Scientist: The surface this minibinder covers is a patch of loops and neighbouring helices on a STAS-like domain-containing protein from Lacticaseibacillus.

The target is: MKTLNIKAIIKNDLAVTPEDGELIFKLLNTAIDQKNPIEVNFSGLRTVTTAFLNASIGDLYEKWDSTTLNHFVHLQVNTMTPLQIKKAQSVMENARIKLSQEEIQKDLGEG

The starting binder is: NSSSEVLINVLIQAAQILAEAKDGDPEEAKDRLDELLDKAMNDPKLSKEDKKIIIKAFTVVFDEIEKMMQ

What does the patch offer?

Colleague: One target loop presents hydrophobic L14 and V16. Another carries R46, T47 and T49, leading into helical T50, with K87 nearby. The binder meets them with its second and third helices. All structures and binding changes here are computed, and none is measured.

Scientist: Call the best design so far the template. What is the predicted verdict on the binder replacements D31G+D34I+M41Y: tighter, looser or the same?

Colleague: Much looser, with no reliable pose. In helix 2, D31 grazes target L83, D34 bonds to target T47 and K87, and M41 rests on target V16 and T49. Isoleucine cannot make those bonds and glycine may weaken the helix, but the causes cannot be separated.

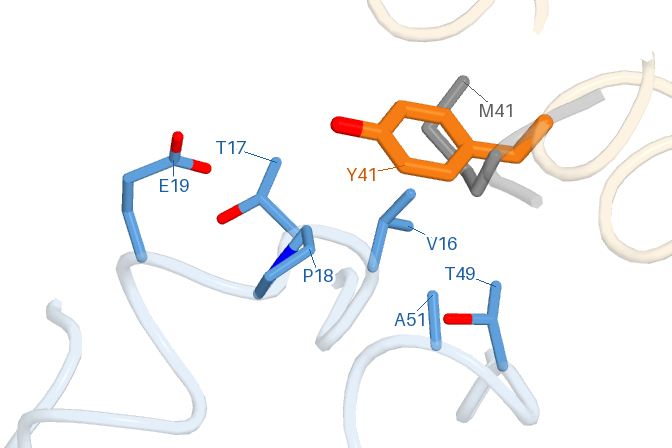
M41Y near target V16, T17 and T49, with the old side chain gray, the new one orange and target residues blue. In every panel, a dashed line is a polar contact in that particular model; some don't hold up in repeat predictions, and the text doesn't count them.

Scientist: Is the D43N+T59R variant predicted to bind more strongly than the template?

Colleague: Yes, far more strongly, and it becomes the template. In helix 3, T59 only brushes target L14 and R46. Arginine reaches further, hydrogen-bonding to target N12, forming a salt bridge with D13 and lying against L14. That probably outweighs its nearness to positive R46 and binder M41's lost contact with target T49. Loop position 43 makes no lasting contact either way, though its contribution is not isolated.

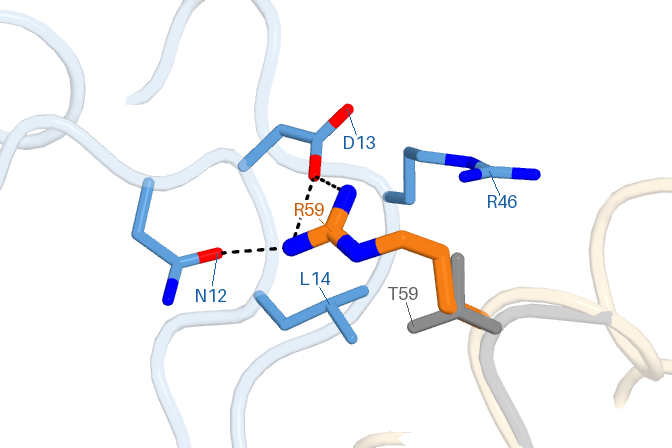
T59R with target N12, D13, L14 and R46.

Scientist: Is D38N+R59F+E66L tolerated without a predicted loss of affinity?

Colleague: No, the loss is large, and no dependable pose emerges. Binder D38 hydrogen-bonds to the backbone and side chain of target T50 and pairs with K87, while binder R59 and E66 pair with target D13 and R46. Neutralising them together plausibly strips away too much charge complementarity.

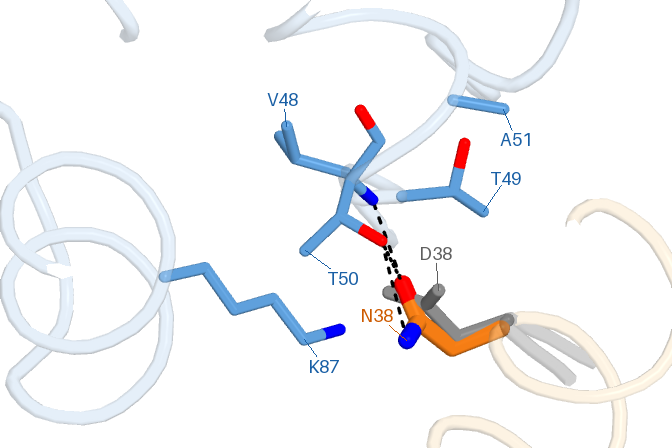
D38N near target T49, T50 and K87.

Scientist: Does K48N+D63Y model as tighter, looser or unchanged?

Colleague: Much looser. In helix 3, K48 forms a salt bridge with target E19, and D63 with target R46. Neither neutral replacement finds a lasting partner, so both losses may matter.

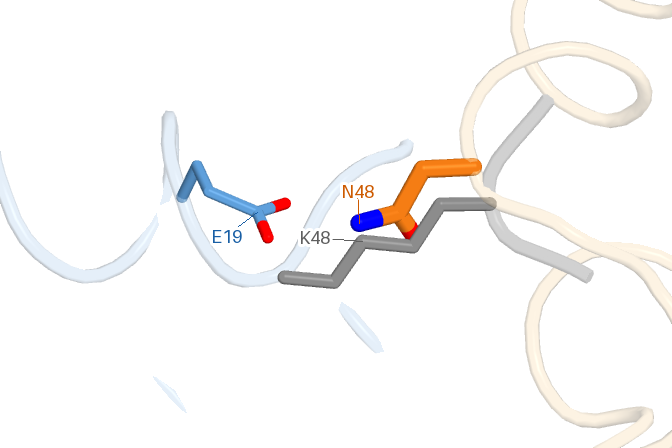
K48N with target E19.

Scientist: Would K30D+I55T+R59G be expected to outbind the template?

Colleague: No, it is far weaker, and the pose moves. Binder D30 trades a glancing contact with target R46 for a salt bridge to K87, and T55 keeps target V16 while adding T17. But glycine cannot make R59's bonds to target N12 and D13, and binder D34 lets go of target T47. Losing the arginine is a likely contributor.

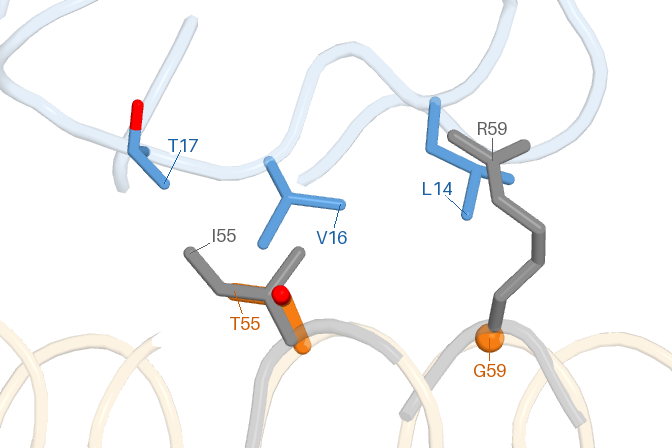
R59G and I55T near target L14, V16 and T17, with the old binder laid onto the new pose.

Scientist: Does predicted affinity survive S4A+D34S+F58A?

Colleague: Yes, it even improves, making this the template. Serine at binder 34 keeps the hydrogen bond to target T47 but gives up L83 and K87. Binder E35 now pairs with K87, while L37 settles against target V16 and F62 against L14. Positions 4 and 58 have no lasting target contact before or after, and no single replacement can take the credit.

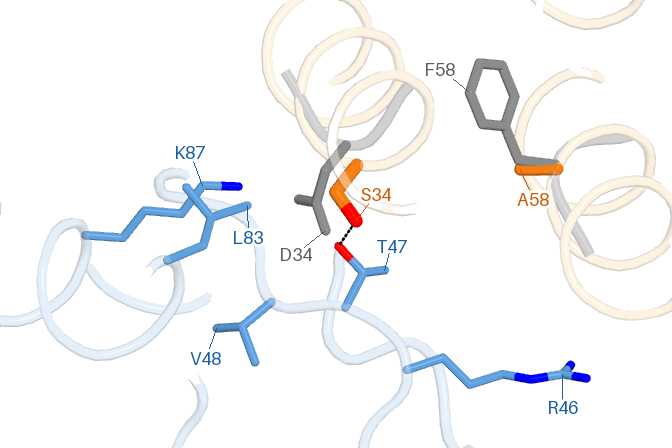
D34S and F58A, with target R46, T47, L83 and K87.

Scientist: What is the computed verdict on N42Q+I55A+E66D?

Colleague: Much looser. Binder Q42 touches target T50 but lacks asparagine's hydrogen bond. Alanine at 55 hardly reaches target V16, which isoleucine covers, and binder L37 loses V16 too. D66 keeps the salt bridge to target R46, so the lost bond and thinner packing are likelier causes.

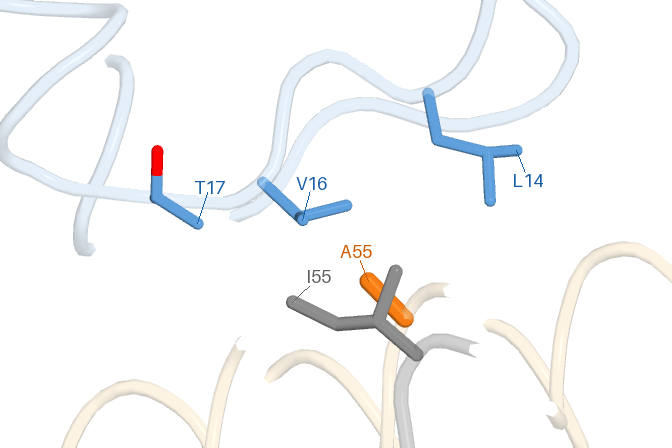
I55A near target L14, V16 and T17.

Scientist: Is I8T+I12K+L46I a stronger binder in the predictions?

Colleague: No, about equivalent, so the template stays. These binder positions, in helix 1 and a loop, have no regular target contact with either set of side chains.

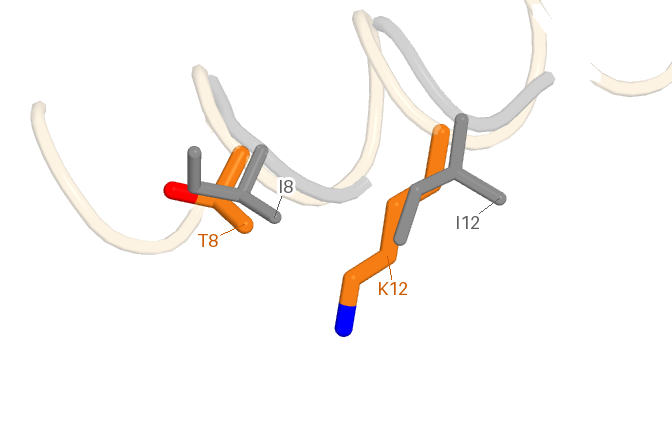
I8T and I12K, with no target residue close enough to draw.

Scientist: Is N9E+E28V+P44K tolerated, going by modelled affinity?

Colleague: Yes, with little change. The replacements alter charges in helix 1, helix 2 and a loop, but none engages the target before or after.

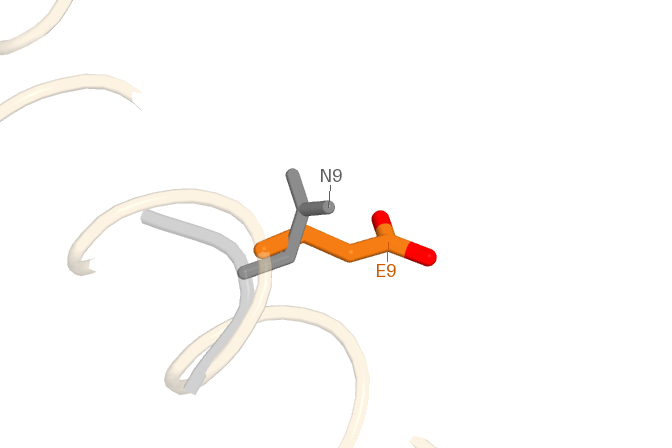
N9E, with no target residue near enough to show.

Scientist: Tighter, looser or the same for V10A+E27G, as predicted?

Colleague: About the same. Neither position, in helices 1 and 2, holds on to the target. Binder L37 slips off target V16, apparently at little cost.

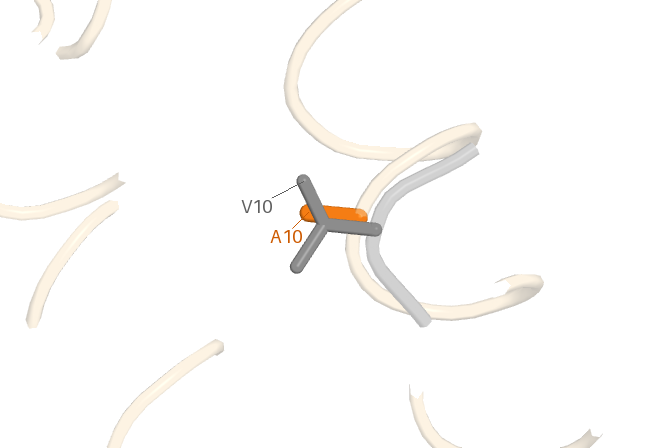
V10A, with no target residue in drawing range.

Scientist: Is D31W+D63W computed to bind more strongly than the template?

Colleague: No, more weakly. Binder W31 packs against target L83, which aspartate only skims, and binder E66 gains packing with target R46. But W63 loses the salt bridge to R46 and finds nothing else. Replacing D63 with an aromatic again accompanies a setback, suggesting the acid matters.

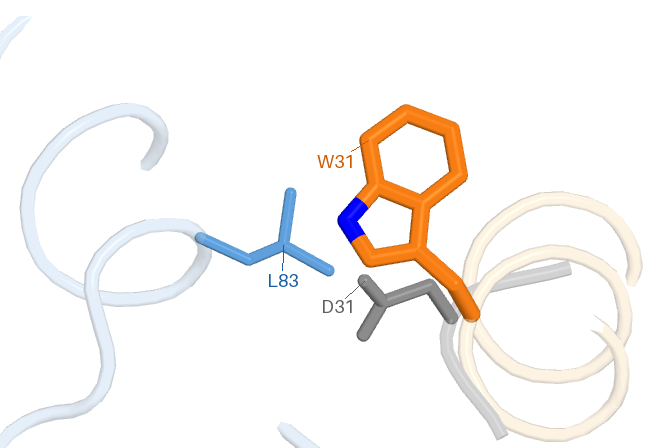
D31W with target L83.

Scientist: Does N9E+V60K preserve the expected affinity?

Colleague: Yes, essentially unchanged. Binder position 60 adjoins R59 in helix 3, yet like position 9 it has no steady partner on the target with either side chain.

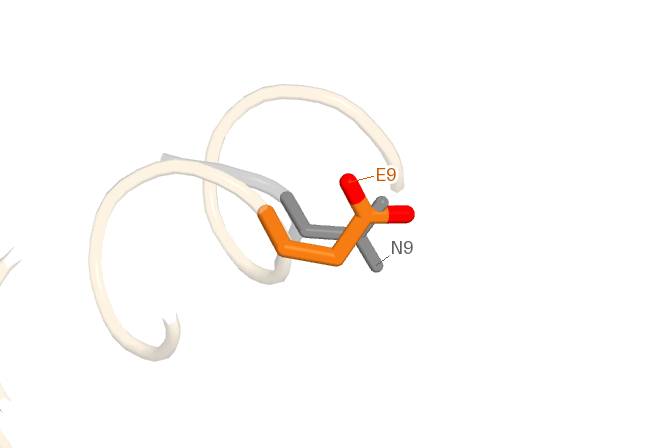
N9E, with no target residue close enough to appear.

Scientist: Which way does predicted binding go with V10A+K52Q?

Colleague: It stays about level. In helix 3, Q52 just grazes target T17, where lysine has no lasting contact. Binder A10 remains off the interface, and L37 again loses target V16 without evident harm.

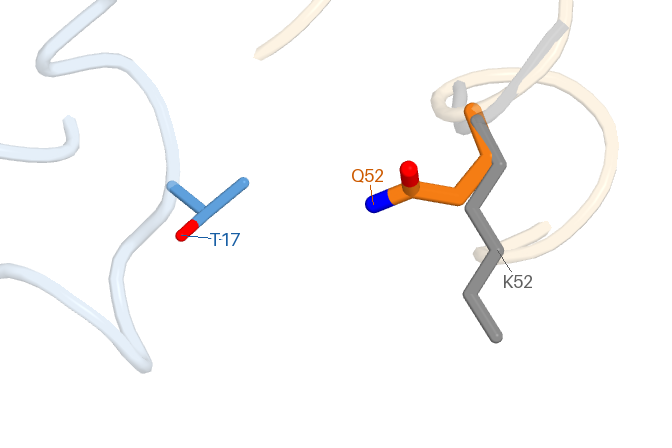
K52Q with target T17.

Scientist: Does M41Y+K48N model as a stronger binder?

Colleague: No, a weaker one. Binder Y41 extends methionine's contact with target V16 to T17 and P18, but N48 again forfeits the salt bridge to target E19. The lost charge pair may be responsible, or the ring may fit poorly, since neither replacement appears alone.

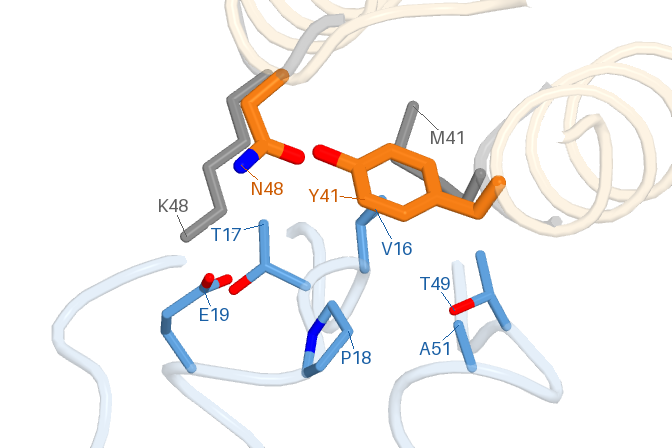
M41Y and K48N near target V16, T17, P18 and E19.

Scientist: Is S2N+K30H tolerated without losing computed affinity?

Colleague: Yes, it is about unchanged. Binder position 2 stays clear of the target. In helix 2, histidine at 30 brushes target R46, which this template's lysine does not, probably too lightly to matter.

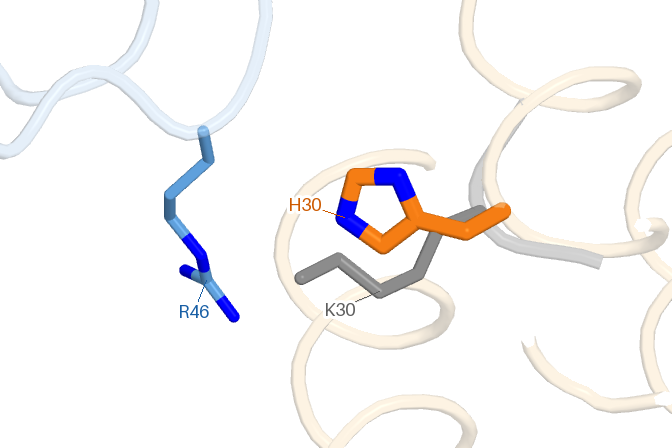
K30H with target R46.

Scientist: What is the modelled verdict on A19E+V60K?

Colleague: About the same. Binder positions 19 and 60, in helices 1 and 3, gain charges but still have no lasting target partners.

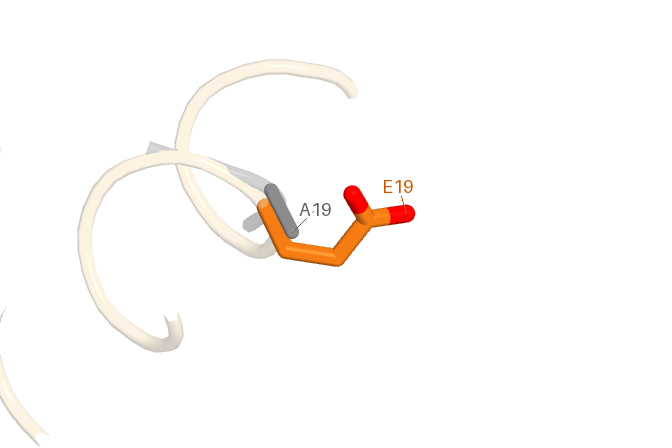
A19E, with no target residue near enough to draw.

Scientist: Is V6L+S34D+F62Y predicted to beat the template?

Colleague: No, it is roughly equivalent. Binder Y62 covers target L14, R46 and T47 just as phenylalanine does, and position 6 stays off the interface. Restored D34 keeps the bond to target T47 and regains L83. Binder K30 bonds to target R46's backbone, while E35 loses target K87. This cautions against crediting serine alone for the earlier gain.

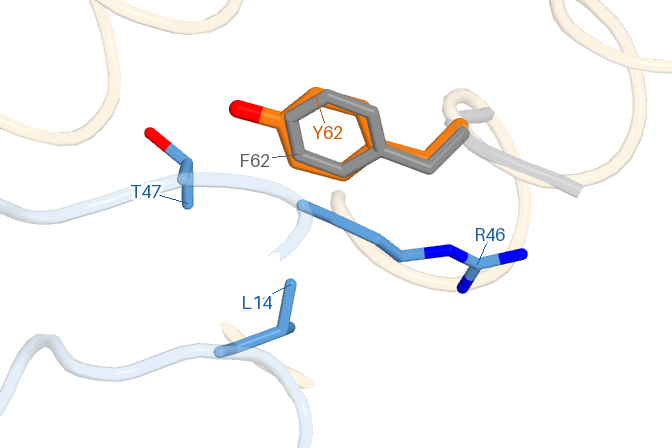
F62Y with target L14, R46 and T47.

Scientist: Is M41V+N42F+F62W tolerated without a drop in predicted affinity?

Colleague: No, it drops sharply. Binder V41 keeps target V16 and adds P18 and A51. F42 lies against target T50 and A51 but cannot make asparagine's hydrogen bond, and W62 keeps target R46 and T47 while losing L14. The added packing seemingly fails to repay those losses.

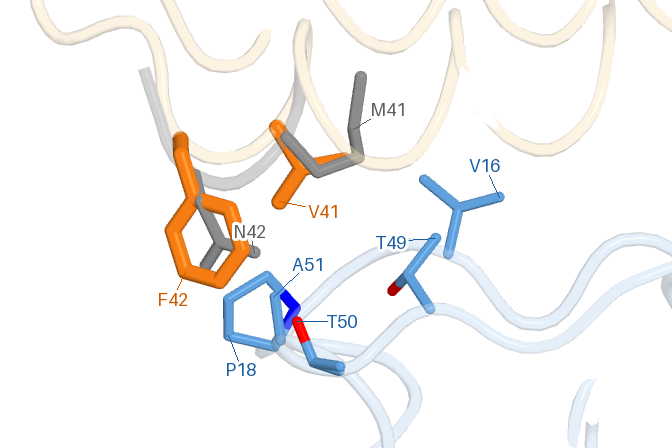
M41V and N42F near target V16, P18, T50 and A51.

Scientist: Which design comes out best overall?

Colleague: The one carrying D43N+T59R and S4A+D34S+F58A, predicted to bind far better than the start.

Its sequence is: NSSAEVLINVLIQAAQILAEAKDGDPEEAKDRLSELLDKAMNNPKLSKEDKKIIIKAARVVFDEIEKMMQ

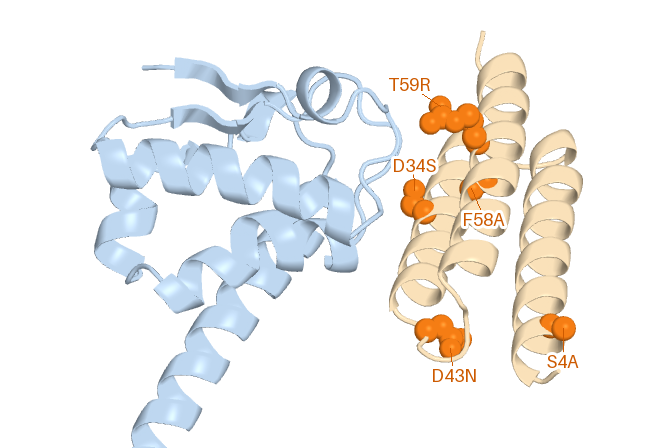
The final complex, with the target pale blue, the binder pale orange and side chains that differ from the start as orange spheres.

Scientist: What does this target want from a binder?

Colleague: The predictions favor matched charges and hydrogen bonds around modest hydrophobic packing, with the caveat that no replacement appears alone. On binder helix 3, they favor arginine at 59 for target N12, D13 and L14, lysine at 48 for target E19, and acids at 63 and 66 for target R46. Phenylalanine or tyrosine suits binder 62, over target L14, R46 and T47.

On helix 2, they favor aspartate at 38 for target T50 and K87, asparagine at 42 for T50, and serine or aspartate at 34 for T47, with binder E35 able to pair with K87. Binder M41 and I55 supply the main hydrophobic cover for target V16.

The modelled results argue against neutralising the charges at binder 38, 48, 59, 63 and 66, shrinking I55, or giving up polar bonds for bulky rings. The replacements tried in helix 1 make little apparent difference.